# Pairing a minibinder with the edge of a thioesterase sheet

The edge of a β-sheet poses an awkward chemical problem. Its backbone offers hydrogen bonds, but water satisfies those too, so a binder must also complement the surrounding mix of greasy and charged side chains. Here the edge belonged to an acyl-CoA thioester hydrolase of the thioesterase superfamily, from unclassified Candidatus Rokubacteria.

Target sequence: METVFPIAVRSTDLDGQRHVNNAVFFQYFEQARLAHIARLGFLPTYAPGDGPRHSIAIAETACRYKAPAYYGDTLLVTVRTREVRQRSFSLAYEVRREADGVLVAEGESAQVWIDEQERPTPLPDAARRSLEASLGA

Starting 63-residue minibinder: MPSPYPLNFEEMVESAKAVLNRYLDPDTEAEIYVYPSNGDPDDPDDAGDFVVRIRFKKYGRRI

The predicted pose of the binder on its target:
């Protein structure tokens, strides 16, 4: 199962060399990750009056840069579930330029389910089932 | 250690850290690693790439 999130590169995304800033790719991953989690049905909400957040935290993330991106590009961020563990899951990302299909970057992130004290806890059963089903075709 | 990158490796490491530290909350405890990806020596199209990895010492909500 793949989730595709299109991103229009903004002028404020650029560094002084007029390429998309290396750090900004982690923000692109975040947008695609949230879309993927929403599609899987367990995106946390922050409704007024709710108690402390029980949430998904990032333990680690990485980006491999293969080609530059520029203002005016539309980037397609593809995200898929890579692995499901007892208290964590990992995602894999590809960033491609829409116009020509060039691979701009690859990424990964490891997410941990945490309690109010920021301690790892087992994935809720519904979230685990959705993540495991997403590993299949 | 020839690199296709515009900066030498040490300069790339320091540049990437400076950029990422500007975007991270000052109270965020994270380790930032910047390195060439080891390519597959048996694959001429995989000569290695530029990689940034962030490992959080305390779990955050989002990046």
């Amino acid at each position: 199962m793949e989730t595709v999130f299109p991103i229009a590169v903004r002028s404020t995304d650029l560094d002084g060399q007029r390429h998309v800033n290396n750090a900004v790719f982690f923000q692109y991953f975040e947008q695609a990750r949230l879309a993927h989690i929403a599609r899987l049905g367990f995106l946390p909400t922050y409704a007024p009056g709710d108690g402390p957040r029980h949430s998904i935290a990032i333990a680690e993330t990485a980006c491999r840069y293969k080609a530059p991106a520029y203002y005016g590009d539309t980037l397609l961020v593809t995200v898929r579930t890579r692995e499901v563990r007892q208290r964590s899951f990992s995602l894999a990302y590809e960033v491609r330029r829409e116009a020509d299909g060039v691979l701009v970057a690859e990424g990964e992130s490891a997410q941990v389910w945490i309690d109010e004290q920021e301690r790892p806890t087992p994935l809720p059963d519904a979230a685990r089932r959705s993540l495991e089903a997403s590993l299949g075709a | 250690m020839p690199s296709p990158y515009p900066l030498n490796f040490e300069e790339m490491v320091e540049s990437a850290k400076a950029v990422l530290n500007r975007y991270l909350d000052p109270d965020t405890e994270a380790e930032i690693y910047v390195y060439p990806s080891n390519g597959d020596p048996d694959d001429p199209d995989d000569a290695g790439d530029f990689v940034v990895r962030i490992r959080f010492k305390k779990y955050g909500r989002r990046i």

All structures and binding outcomes here were computed, not measured.

At the start, the binder's second strand paired with the target's backbone at A59, T61, C63 and Y65, while its first helix rested against target A23 and F26. Each trial added mutations to the best design so far, called the parent sequence.

## 1. S37T/R62K

If I had to sum up the prediction for S37T/R62K in a word, it'd be neutral. On the binder's first strand, T37 lost serine's hydrogen bond to target R64. In its tail, K62 gained packing against target I114 and a salt bridge to E118. The effects may have cancelled, and the parent sequence stayed.

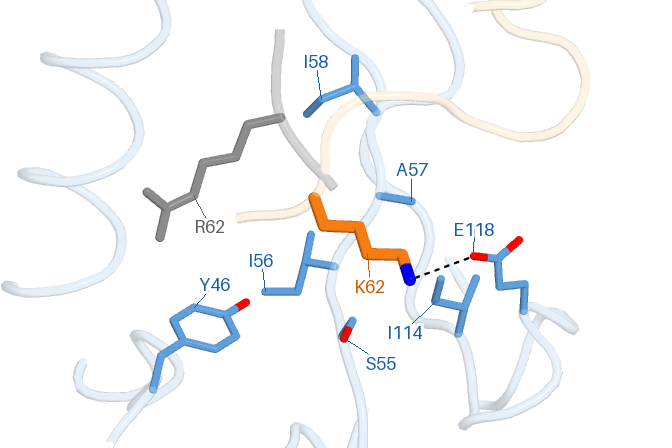
R62K near target I114 and E118, with the old side chain gray, the new one orange and target residues blue. Throughout, dashed lines are the polar contacts of just the one model drawn; the text follows the consensus of the predictions, so the two can differ.

## 2. A16T/Y23W

Predicted affinity after A16T/Y23W improved. Both sat in the binder's first helix: T16 now grazed target A23, and W23 lay against target Q27, whereas tyrosine had touched A23. Binder Y5 also reached target Y65 and A67, although binder L20 left target F26. The broader ring may have covered the target helix better, but neither mutation was tested alone. Both were carried forward.

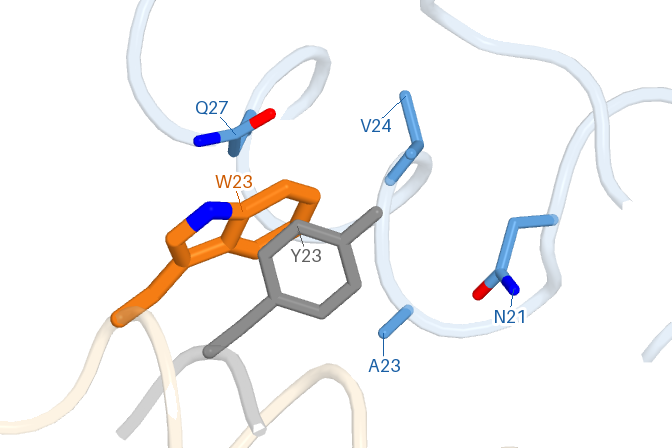
Y23W beside target N21, A23, V24 and Q27.

## 3. P4A/M12L/D49E

P4A/M12L/D49E in the binder was expected to lower affinity. A4, in a loop, picked up target P68, while helix position 12 still only brushed target N22. On the pairing strand, D49 had formed salt bridges to target R64 and K66, but E49 kept only the bridge to K66. That loss may have contributed, and the set was dropped.

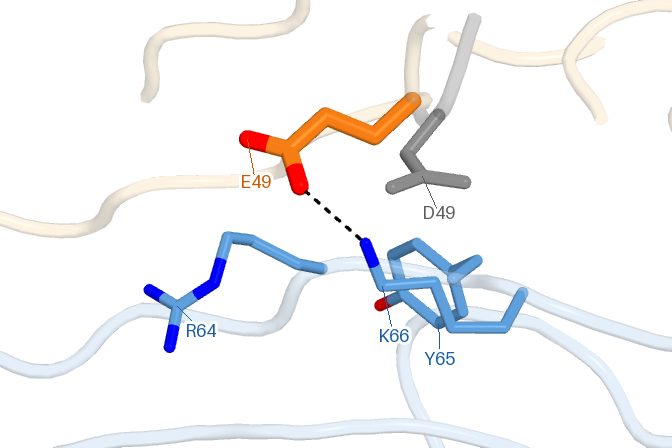
D49E with target R64, Y65 and K66.

## 4. D49E/V52I

With D49E/V52I, modelled affinity diminished versus the parent sequence, which was kept. Binder E49 again lacked the bridge to target R64. Along the same strand, I52 retained valine's contacts with target F26 and Y65 and added N22, while binder Y5 lost its hold on the target. The extra bulk may have fitted poorly.

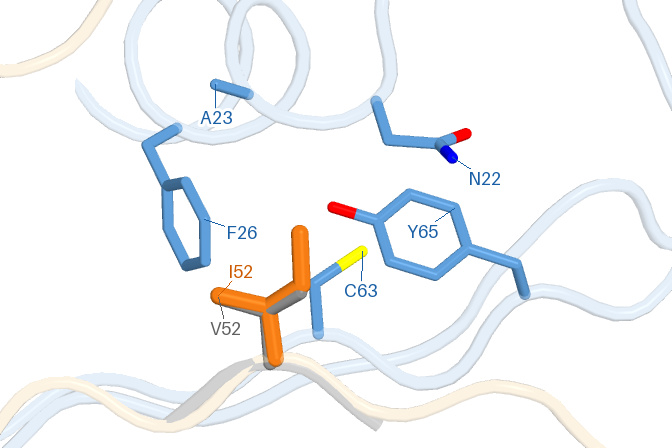
V52I among target N22, F26, C63 and Y65.

## 5. P4A/A30P/D49E

In a word, the prediction for P4A/A30P/D49E was better. This time binder E49 bridged to both target R64 and K66, as aspartate had. Neither A4 nor P30 touched the target steadily, and binder Y5 lost its contacts, so the interface did not explain the gain. All three mutations entered the parent sequence.

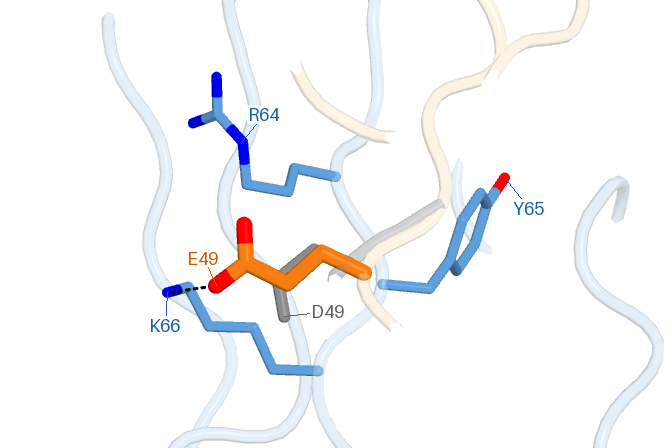
D49E alongside target R64, Y65 and K66.

## 6. S15A/R53A

Computed affinity after S15A/R53A was essentially unchanged. Binder position 15 remained at the fringe of target N21. On the pairing strand, A53 gave up arginine's salt bridges to target E60 and E108 but still touched A62. Those bridges seemed dispensable, perhaps because exposed charges are already well served by water. Neither mutation was kept.

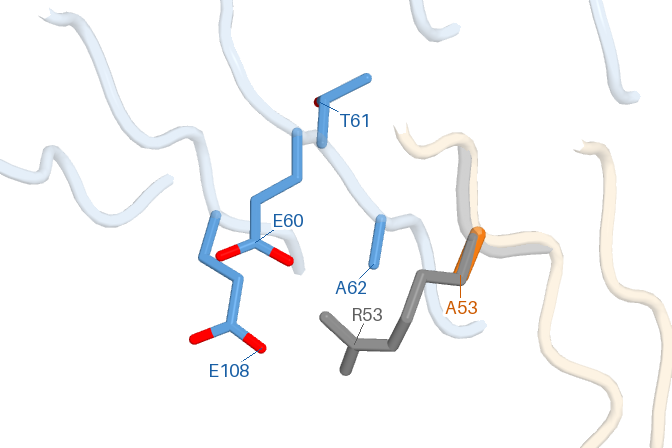
R53A opposite target E60, A62 and E108.

## 7. W23Y/S37A

W23Y/S37A was expected to leave affinity roughly intact. Binder W23 had covered target A23, V24 and Q27, whereas tyrosine held only Q27. Binder A37 replaced a hydrogen bond to target R64 with simple packing. Apparently the smaller ring sufficed in this combination, but the parent sequence stayed.

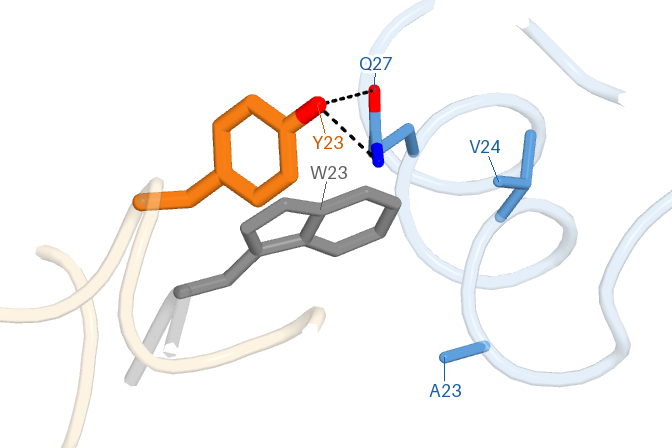
W23Y against target A23, V24 and Q27.

## 8. V19D/V52I/I54V

The verdict on V19D/V52I/I54V was diminished predicted affinity, so the set was discarded. In the binder's helix, D19 traded packing against target A23 for a hydrogen bond to N21. On its strand, I52 kept valine's contacts, but the shorter V54 no longer reached target F26. Poorer coverage of that ring was one plausible cause.

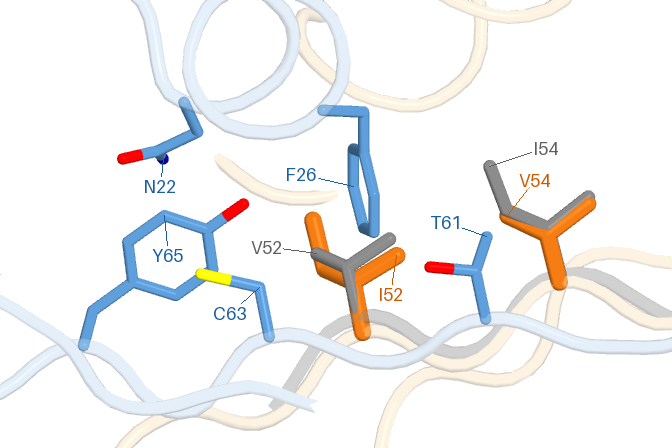
V52I and I54V with target F26, T61, C63 and Y65.

## 9. F50H/R53S/F56A

My one word for the F50H/R53S/F56A prediction would be worse. Binder H50 hydrogen-bonded to target N22 where phenylalanine had packed, S53 lost arginine's salt bridges, and A56 fell short of target I58. Binder G60 also lost its backbone bond to I58. Since removing R53 had been tolerated earlier, the missing phenylalanines were the likelier cause. The parent sequence stood.

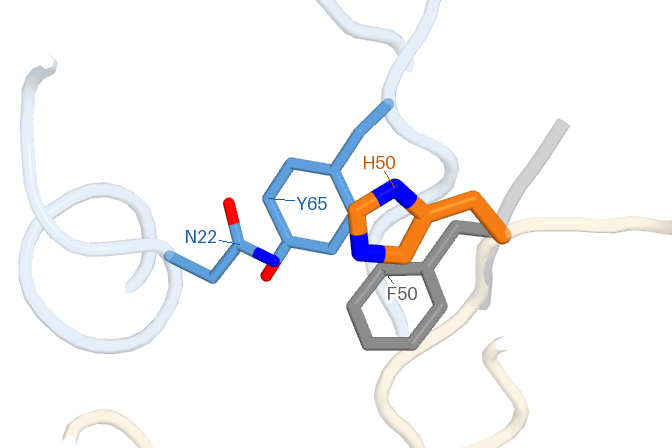
F50H beside target N22 and Y65.

## 10. V52I/Y59G

Predicted affinity after V52I/Y59G was reduced. Binder Y59, in the loop after the pairing strand, had covered a nonpolar patch of target A57, A59, V112, I114 and P120. Glycine gave up that packing, and new contacts from the binder's tail apparently did not compensate. Binder I52 kept valine's partners but may have shared the blame. Neither was retained.

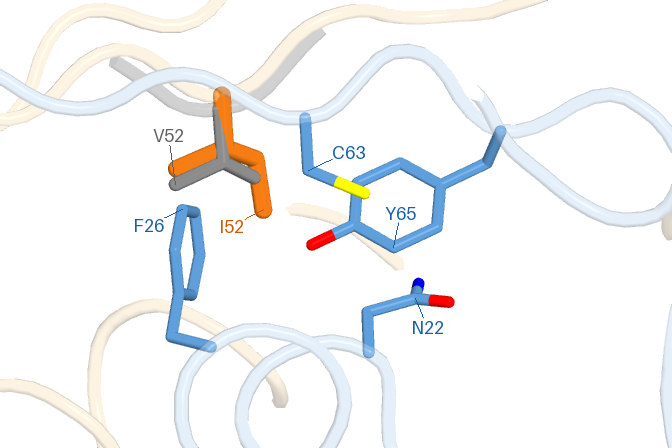
V52I near target N22, F26, C63 and Y65.

## 11. R53N/I54V

R53N/I54V was expected to leave affinity about where it was. Binder N53 replaced the salt bridges with a hydrogen bond to target E60, and V54 still touched target F26 and T61. A smaller branched side chain seemed acceptable while it reached the ring. The parent sequence did not change.

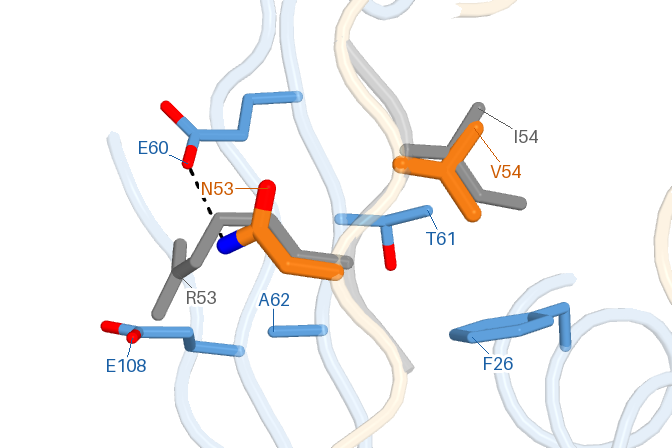
R53N and I54V facing target F26, E60, T61 and E108.

## 12. I54S/R62I

Under I54S/R62I, modelled affinity fell far below that of the parent sequence, which stayed. Binder I54 had rested against target F26 and T61, and binder R62 against target S55. The mutant could not be placed reliably on the target, leaving no contacts to compare. Putting a small polar serine at a hydrophobic position was a reasonable suspect, though R62I could not be cleared.

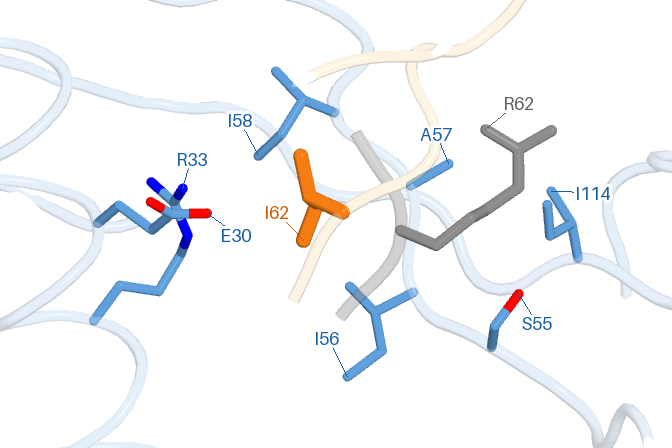
R62I with target S55, I56, A57 and I114.

## 13. T16R/R55M

Summed up in a word, the forecast for T16R/R55M was worse. Binder T16 had nestled against target N22 and A23, whereas arginine only hydrogen-bonded to N22. Binder M55 touched target E60 as before, but without a complementary charge. Binder V19 also lost target A23, and binder E49 lost target R64, hinting at a shifted fit. The pair was dropped.

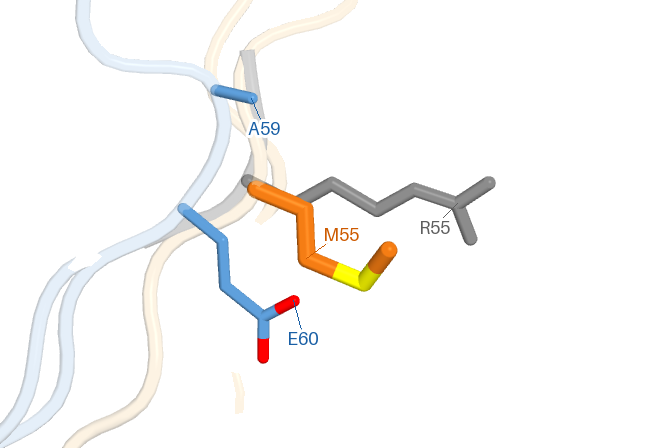
R55M next to target A59 and E60.

## 14. V19T/R53Q/I54V

Computed affinity after V19T/R53Q/I54V was about the same. Binder T19, similar in shape to valine, stayed against target A23. Q53 hydrogen-bonded to target E60 in place of the salt bridges, and V54 retained target F26 and T61. Preserved packing probably accounted for the tolerance. Nothing was carried forward.

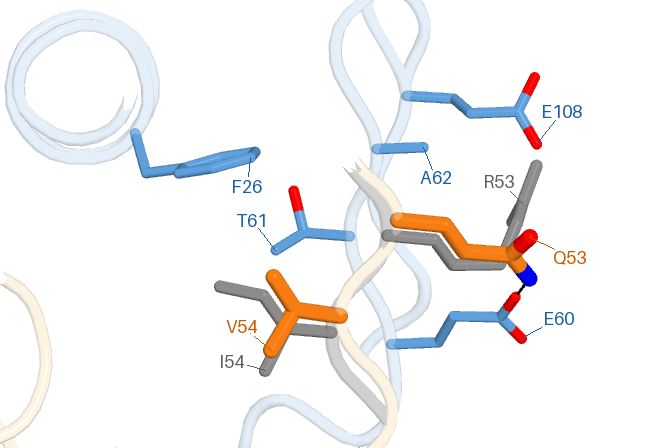
R53Q and I54V opposite target F26, E60, T61 and A62.

## 15. M12T/W23N/S37D

M12T/W23N/S37D was expected to lower affinity sharply and was rejected. Binder N23 merely skimmed target Q27, abandoning the surface tryptophan had covered, and binder L20 came away from target A23. Binder T12 stayed peripheral, while D37 gained a salt bridge to target R64. The likeliest reading was that an added charge pair could not replace aromatic packing.

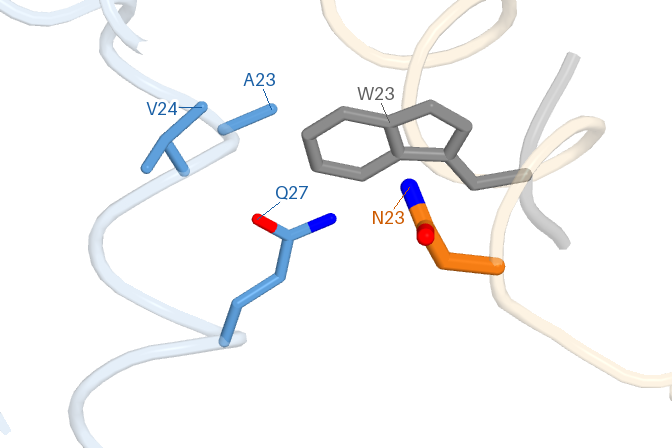
W23N by target A23, V24 and Q27.

## 16. V19D/S37A

With V19D/S37A, predicted affinity improved greatly over the parent sequence, and both mutations were adopted. Binder D19 exchanged packing against target A23 for a hydrogen bond to N21, whose amide suits a carboxylate. Binder A37 lost the hydrogen bond to target R64. D19 was the more plausible contributor, perhaps masked by its companions in trial 8, but it was never isolated.

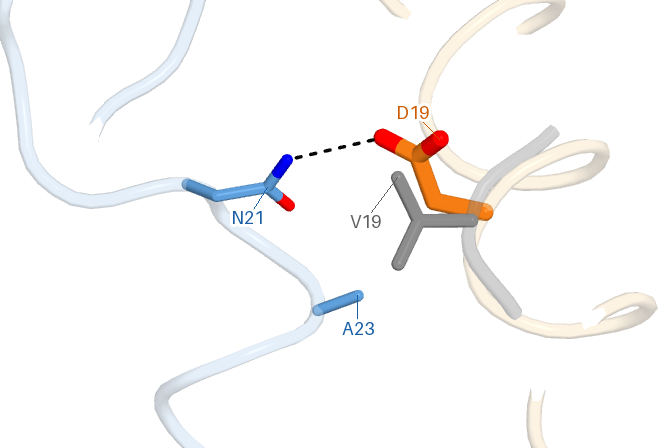
V19D beside target N21 and A23.

## 17. V52I/I54V

If I had to sum up the V52I/I54V prediction, it'd be much worse. Backbone pairing survived and binder I52 kept valine's contacts, but V54 lost target F26 and binder R55 left target E60. V54 had reached F26 whenever position 52 was valine, suggesting that the bulkier I52 disturbed the fit around the ring. The parent sequence was kept.

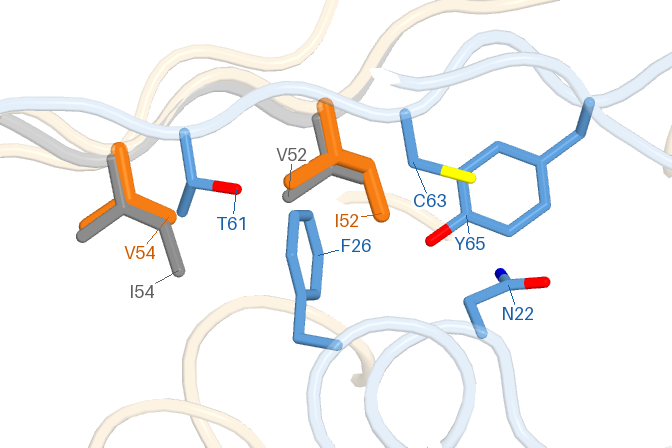
V52I and I54V around target F26, T61, C63 and Y65.

## What this target wants from a binder

The best design came from trial 16. It carried P4A/A16T/V19D/Y23W/A30P/S37A/D49E and was predicted to bind far better than the start.

Final sequence: MPSAYPLNFEEMVESTKADLNRWLDPDTEPEIYVYPANGDPDDPDDAGEFVVRIRFKKYGRRI

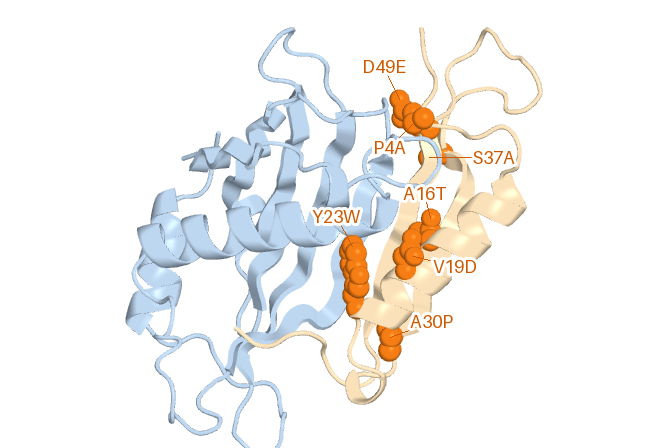
The final complex, with the target pale blue, the binder pale orange and side chains that differ from the start as orange spheres.

The predictions favored a strand that paired with the sheet edge through binder F50, V52, I54 and F56 and supplied closely fitting hydrophobic side chains, especially around target F26. Beyond it, binder Y59 covered the patch around target V112 and I114. On the binder's helix, they favored an aromatic residue at 23 against target Q27 and, together with A37, an aspartate at 19 facing target N21, with a compact threonine at 16.

Salt bridges seemed more negotiable. An acidic residue at binder 49 matched target R64 and K66, but position 53 tolerated alanine, asparagine and glutamine.

The predictions argued against isoleucine at binder 52, particularly with valine at 54, against serine at 54, and against stripping the interface of its aromatic side chains. Because these mutations always came in combinations, each preference remained an inference.